# Side-chain swaps in an antibody Fv against a Selenomonas DUF2922 protein

The target is a DUF2922 domain-containing protein from Selenomonas.

Target sequence: MMKVYLIIIFWLANNRTMTISIPCPREDLTRREVEAAAYKMMKNKVLLSENGVPATGYKHAFLRTIDETLLP

Starting Fv, with each chain numbered sequentially: VH: QVQLVQSGAEVKKPGASVKLSCKASGYDFTDFNIHWVRQAPGQSLEWLGWINPESGDTQYSQKFQDRVTITRDTSARTSYMELSSLRSGDTAVYFCARGNNHFSFSVLQYWGKGTLVTVSS VL: DIQMTQSPDSLAVSLGERATINCKSSQSIYDSLYEANILAWYQQKPGQPPKVLIYWDGMRASGVPDRFSASGSGTDFTLTISSLQAADVAVYYCHQYLQYPWTFGQGTKVEIK

Folding the sequences together gives this model.
């Protein structure tokens, strides 16, 4: 079974990173659309690390495809 | 800690070229664009362009694109800015600066101390 | 090119009083995907490089005190220092980074009256 995720990597205020995984992304997403979404997430302060450190920057994004097959 | 260390002051004659350097430390050099910005004495800031250190891609201010070349050496973690056909109006402090993220709309959070270039006969 | 025009060119304000700096863009600097004006404010003290104060829709950079705030709509933008302190004596620049070439206002010098 194949699953596709949009992976967005953010910088944190402490110079570490955090990752957001979004399932079932739109097939025709552009870089600019992903950047704008990341900006809005940071502007609205909805992204905090496990330790409550806020995301302060966008690093990059990519698509991750996972194909899992149960063994017979 | 992010640092941008710029080369020393230069004195040049009209018609010459100058090549300035900006050495980065405290972060992965290829992760952020390096911008070059100048400031003539008593005047405002003037953006010259940027380079993506990973790809080598550049964007120049149209005013300067015939005379400015921005390059980098990834192994030296250094960006260079060369300005040719110098004239007295090019006398300024030249700053390098790093953006705060990979957004297309990134502010200049970390700045070098600047390099004074003086163009005089 | 998008021109950024600041007013006043210089401003003298008593300690503890409000300082207001205006900036006007020659055209819209609004981005519809970001839903924000692509504007920043920089502070520069003599002999130092600029320091970013506020960017995006009024987000203060790390370490910038909350006496600094920004507002604006359309092509008209304002930086406000609610209670001027001695450390705030500097030149302030507005900056658009929506469209190349990126441009700065001519600067506003803030002094203590």
């Amino acid at each position: 079974m194949m699953k596709v995720y949009l992976i967005i990597i953010f910088w944190l205020a402490n110079n570490r990173t955090m990752t957001i995984s979004i399932p079932c992304p739109r097939e025709d997403l552009t870089r600019r659309e992903v950047e704008a979404a990341a900006y809005k997430m940071m502007k609205n302060k909805v992204l905090l690390s496990e330790n409550g450190v806020p995301a302060t920057g966008y690093k990059h994004a990519f698509l991750r495809t996972i194909d899992e097959t149960l063994l017979p | 800690q992010v640092q941008l260390v710029q080369s020393g002051a230069e004195v040049k004659k009209p018609g010459a070229s100058v090549k300035l350097s900006c050495k980065a430390s405290g972060y992965d050099f290829t992760d952020f664009n390096i911008h070059w910005v100048r400031q003539a004495p008593g005047q405002s800031l003037e953006w010259l362009g940027w380079i993506n250190p990973e790809s080598g891609d550049t964007q120049y201010s149209q005013k300067f694109q015939d005379r400015v070349t921005i390059t980098r050496d990834t192994s030296a973690r250094t960006s260079y800015m060369e300005l040719s056909s110098l004239r007295s109006g090019d006398t300024a402090v030249y700053f390098c600066a790093r953006g705060n993220n990979h957004f297309s709309f990134s502010v200049l959070q970390y700045w070098g101390k600047g390099t004074l270039v003086t163009v005089s006969s | 090119d998008i021109q950024m025009t600041q007013s006043p060119d210089s401003l003298a304000v008593s300690l503890g009083e409000r300082a207001t700096i205006n900036c006007k863009s020659s055209q819209s600097i609004y981005d519809s995907l970001y839903e924000a004006n692509i504007l920043a404010w920089y502070q520069q003290k003599p002999g130092q490089p600029p320091k970013v104060l506020i960017y995006w829709d009024g987000m203060r950079a790390s370490g910038v005190p909350d006496r600094f705030s920004a507002s604006g709509s359309g092509t008209d933008f304002t930086l406000t220092i609610s209670s001027l302190q001695a450390a705030d004596v500097a030149v302030y620049y507005c900056h658009q980074y929506l469209q190349y070439p990126w441009t700065f206002g001519q600067g506003t010098k803030v002094e203590i009256k």

All structures and binding effects described here are computed, and none has been measured.

## Heavy-chain N33->Y

Heavy-chain N33->Y, in CDR-H1, leaves predicted binding about the same. The asparagine has no stable contact with the target, and the larger tyrosine only grazes target R31, apparently too lightly to matter. The starting design remains the current lead.

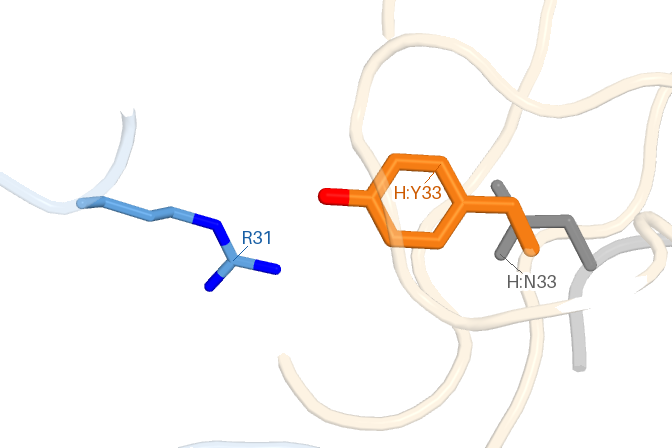
Heavy-chain N33->Y beside target R31, with the old side chain in gray, the new one in orange and the target in blue. In every panel, a dashed line is a polar contact in that particular model; the discussion ignores those that don't recur across predictions.

## Heavy-chain N101->S with light-chain L33->G and Y34->V

Combining heavy-chain N101->S with light-chain L33->G and Y34->V weakens the modelled interaction. In the current lead, N101 of CDR-H3 rests against target G57 and Y58. In CDR-L1, L33 meets target R32 and hydrogen-bonds through its backbone to target K40, while Y34 lies against target E35, A36 and Y39, hydrogen-bonding to the glutamate. The variant cannot be placed reliably. Smaller side chains plausibly sacrifice packing, but no single swap can be blamed.

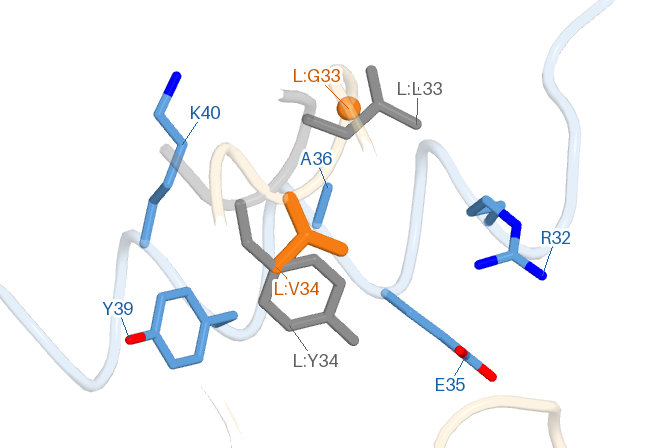
Light-chain Y34->V and L33->G with target R32, E35, A36, Y39 and K40.

## Heavy-chain N101->L

Heavy-chain N101->L makes little difference to predicted binding and is not kept. Leucine still touches target Y58 but leaves G57, and nearby heavy-chain F103 loses its packing against target A38, Y39 and M42. The contacts do not explain why these losses cost so little.

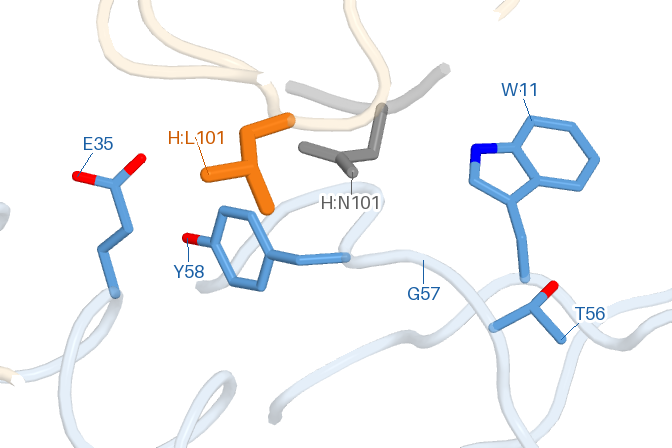
Heavy-chain N101->L with target W11, E35, T56, G57 and Y58.

## Heavy-chain D31->G

With heavy-chain D31->G, in CDR-H1, the modelled interaction holds steady. Glycine gives up the aspartate's contact with target W11, while light-chain M59 replaces light-chain D57 in packing against target K43. The heavy-chain aspartate seems dispensable, but the current lead is unchanged.

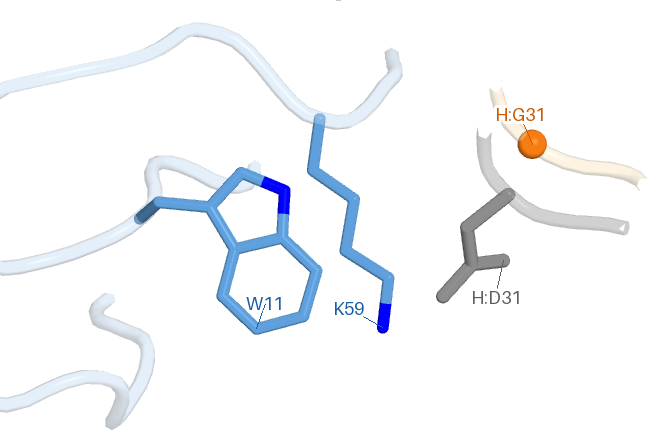
Heavy-chain D31->G near target W11 and K59.

## Light-chain D31->Y

Light-chain D31->Y, in CDR-L1, is predicted to impair binding. The aspartate forms a salt bridge with R32 on a target helix, which neutral tyrosine cannot reproduce. Loss of that charge pair is a likely cause, although the rejected variant has no dependable pose to confirm it.

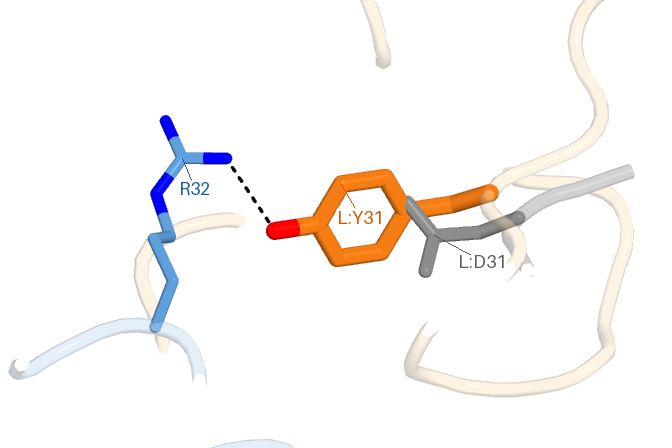
Light-chain D31->Y beside target R32.

## Heavy-chain D31->E

Predicted binding is essentially unchanged by heavy-chain D31->E. The longer acid trades contact with target W11 for a salt bridge to target K59, and light-chain M59 gains contact with target K43. As with glycine, the position appears tolerant, and a new salt bridge is not enough to displace the current lead.

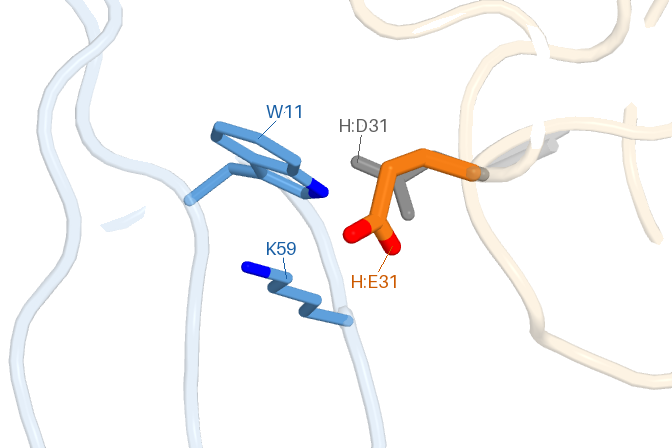
Heavy-chain D31->E with target W11 and K59.

## Heavy-chain F103->L

The modelled interaction gets stronger with heavy-chain F103->L, and this CDR-H3 variant becomes the current lead. Phenylalanine touches target E35, A38, Y39, M42 and Y58, whereas leucine retains only E35 and Y58. Light-chain D57 also stops packing against target K43. These losses do not explain the gain, though a smaller hydrophobic group may sit more easily between the target's helix and strand.

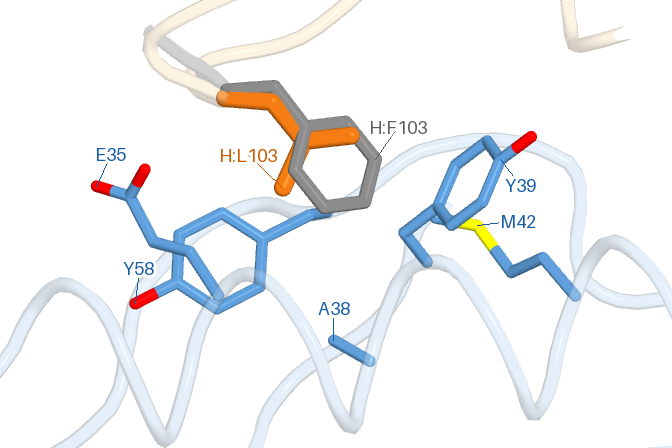
Heavy-chain F103->L among target E35, A38, Y39, M42 and Y58.

## Heavy-chain N33->Y on the L103 background

Added to the new lead, heavy-chain N33->Y is predicted to impair binding severely and is discarded. The asparagine still has no lasting target contact, and the variant yields no trustworthy pose, so the cause is unclear. The same swap is neutral alongside heavy-chain F103, suggesting that its effect depends on the surrounding sequence.

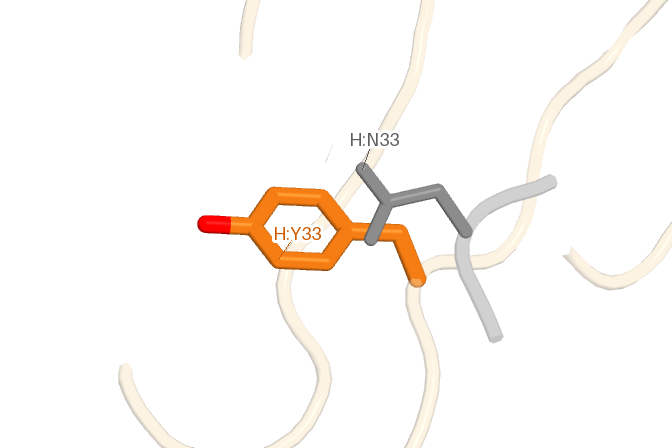
Heavy-chain N33->Y, with no target residue near enough to draw.

## Light-chain L33->R

Light-chain L33->R makes the modelled interaction weaker, so leucine stays. In the current lead it lies against target R32 and E33, with its backbone hydrogen-bonded to target K40. Arginine would bring positive charge near the target's own basic residues, but repulsion is only an inference because the variant's placement is uncertain.

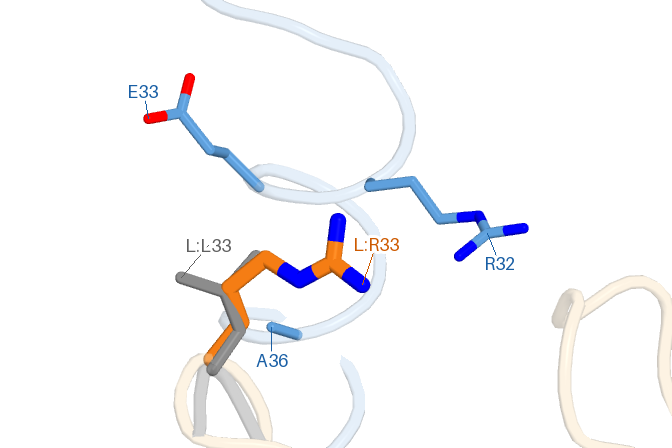
Light-chain L33->R with target R32, E33 and A36.

## Light-chain Y34->P

Predicted binding declines with light-chain Y34->P, which is set aside. The current lead's tyrosine covers A36 and Y39 on the target helix. No reliable pose emerges for proline, which lacks that broad aromatic face and may also distort the CDR-L1 backbone.

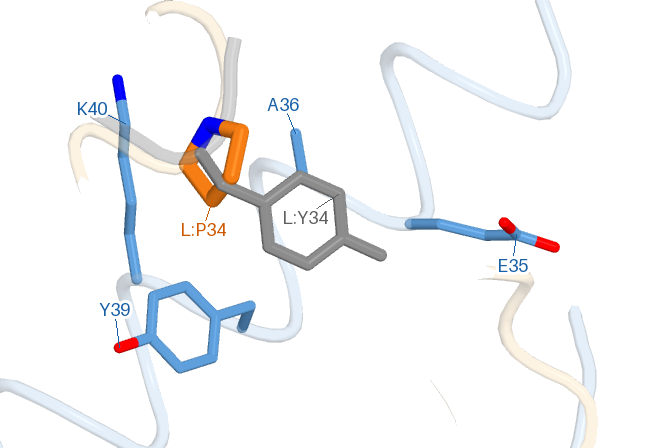
Light-chain Y34->P with target E35, A36, Y39 and K40.

## Light-chain Y34->R

Light-chain Y34->R is predicted to impair binding, and the current lead stands. The variant's contacts cannot be assigned with confidence. Arginine is large, but a flexible, charged chain is probably a poor substitute for a ring against target A36 and Y39, especially with target K40 nearby.

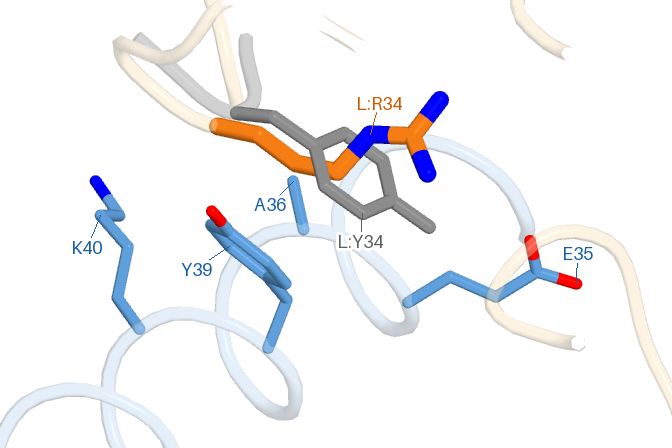
Light-chain Y34->R near target E35, A36, Y39 and K40.

## Heavy-chain N101->L on the L103 background

When heavy-chain N101->L is made in the current lead, the modelled interaction gets weaker. Asparagine, which is retained, sits against target G57 and Y58, while the leucine variant has no well-defined pose. Since this swap is tolerated alongside heavy-chain F103, the two CDR-H3 positions may influence each other's fit.

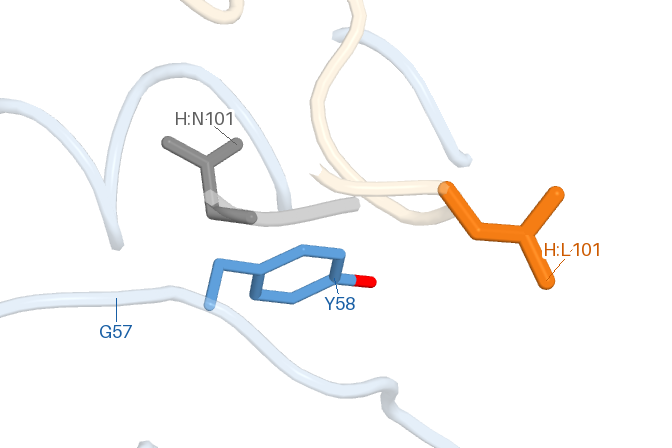
Heavy-chain N101->L, with the variant laid onto the earlier design's pose beside target G57 and Y58.

## Light-chain Y34->W

Light-chain Y34->W is predicted to improve binding greatly and joins heavy-chain L103 in the current lead. Tryptophan contacts target A36 and Y39 just as tyrosine does, while light-chain A36 loses contact with target Y39. With no new partner to explain the gain, a reasonable inference is that the broader indole ring covers the same helical patch more fully.

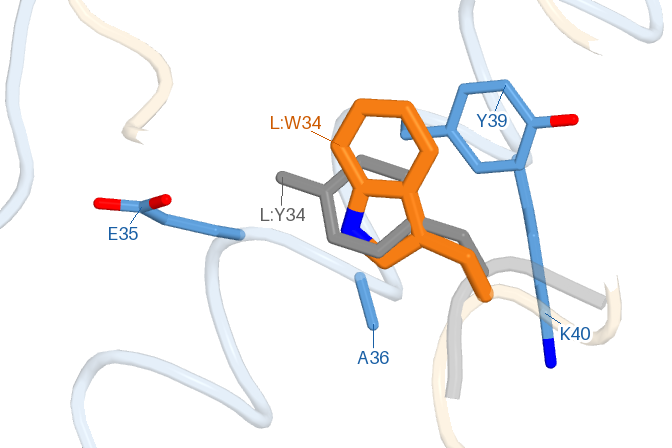
Light-chain Y34->W with target E35, A36, Y39 and K40.

## Heavy-chain N101->D, H102->G and S104->T

Together, heavy-chain N101->D, H102->G and S104->T strengthen the modelled interaction, and all are carried forward. Aspartate keeps the packing against target G57 and Y58 and adds a hydrogen bond to the Y58 backbone. Glycine preserves the backbone-to-backbone hydrogen bond with target Y58, but gives up histidine's packing against target Y58 and K59 and its bond to the K59 backbone. Threonine, like serine, bonds to target E35 through both backbone and side chain.

Glycine's flexibility may help CDR-H3 settle against the target strand, with aspartate securing it there. Because the swaps arrive together, their individual contributions are unknown.

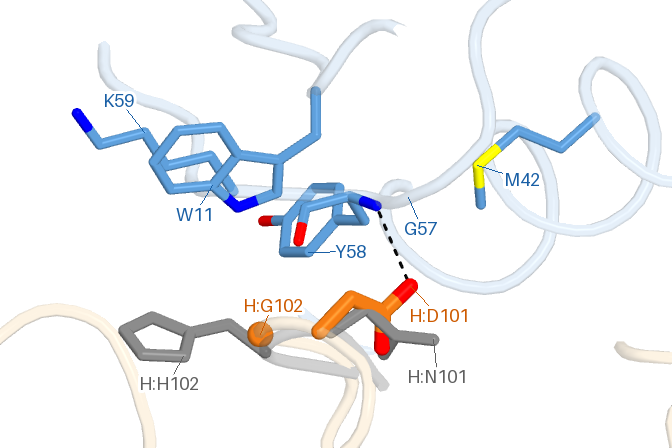
Heavy-chain H102->G and N101->D with target W11, M42, G57, Y58 and K59.

## Light-chain W34->M

The modelled interaction gets weaker with light-chain W34->M, so tryptophan stays. Methionine still reaches target A36 and Y39, light-chain A36 regains contact with target Y39, and heavy-chain D31 forms a salt bridge with target K59. These additions do not compensate, which suggests that a broad, flat ring matters more here than simply touching the same residues.

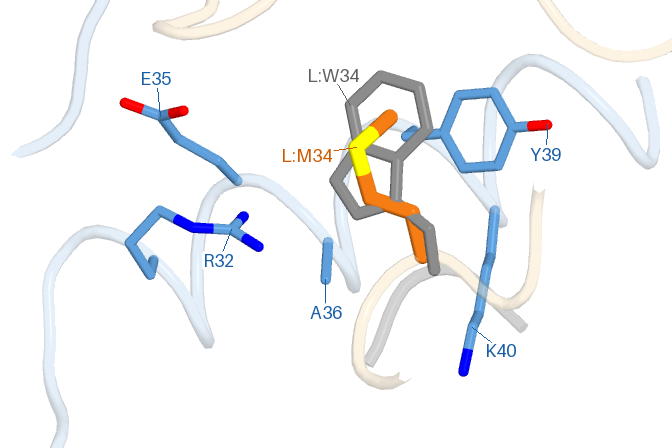
Light-chain W34->M with target R32, E35, A36, Y39 and K40.

## Heavy-chain D101->R

Heavy-chain D101->R is predicted to impair binding sharply and is not adopted. Arginine makes no persistent target contact, forfeiting aspartate's packing against target G57 and Y58 and its bond to the Y58 backbone. Heavy-chain G102 also loses its backbone bond to target Y58, although heavy-chain T104 gains contact with target R32. The long, positive side chain appears to dislodge the loop from the strand.

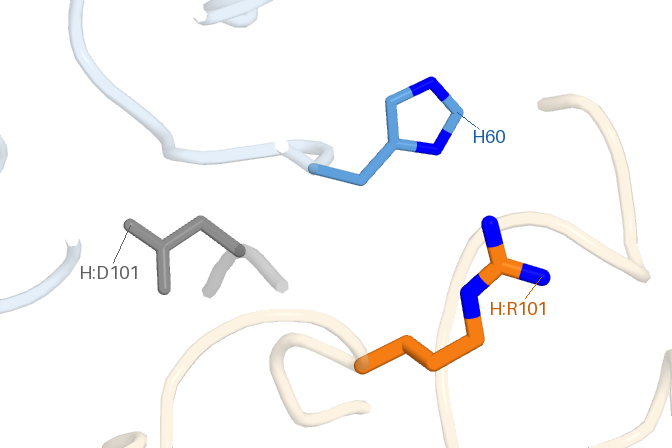
Heavy-chain D101->R near target H60, with the old binder laid onto the new pose.

## The resulting design and the target's preferences

The best design overall carries heavy-chain N101->D, H102->G, F103->L and S104->T, together with light-chain Y34->W. Its modelled interaction is far stronger than that of the starting design, and its interface is predicted with confidence.

Final sequence: VH: QVQLVQSGAEVKKPGASVKLSCKASGYDFTDFNIHWVRQAPGQSLEWLGWINPESGDTQYSQKFQDRVTITRDTSARTSYMELSSLRSGDTAVYFCARGNDGLTFSVLQYWGKGTLVTVSS VL: DIQMTQSPDSLAVSLGERATINCKSSQSIYDSLWEANILAWYQQKPGQPPKVLIYWDGMRASGVPDRFSASGSGTDFTLTISSLQAADVAVYYCHQYLQYPWTFGQGTKVEIK

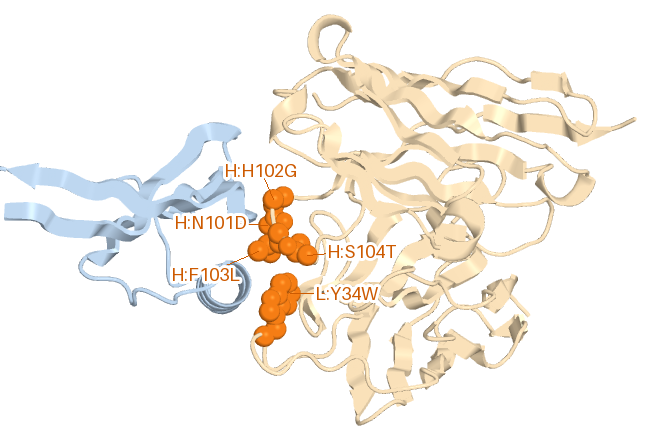
The whole final complex, with the target in pale blue, the binder in pale orange and the side chains that differ from the start as orange spheres.

Along the target helix, the predictions favor a broad aromatic side chain at light-chain position 34 to cover target A36 and Y39, with tryptophan the best of those tried. Acidic residues complement the surrounding positive charges: light-chain D31, E35 and D57 pair with target R32, K40 and K43, respectively. Light-chain L33 adds packing against target R32 and E33, as does light-chain W56 against target Y39, M42 and K43. The roles of light-chain E35, W56 and D57 rest on modelled contacts alone, since no swap tests them.

At the target strand, the predictions favor compact CDR-H3 side chains. Heavy-chain D101 and G102 hydrogen-bond to the backbone of target Y58, and heavy-chain T104 offers a hydroxyl to target E35 on the helix, though these three are supported only as a set. Between helix and strand, heavy-chain position 103 fares better with leucine than with phenylalanine. Heavy-chain D31 and F32 touch target W11, with the former tolerating change.

The predictions disfavor replacing the ring at light-chain 34 with a non-aromatic group, exchanging the acid at light-chain 31 for tyrosine, and placing arginine at light-chain 33 or heavy-chain 101. Once heavy-chain L103 is present, they also argue against tyrosine at heavy-chain 33 and leucine at heavy-chain 101.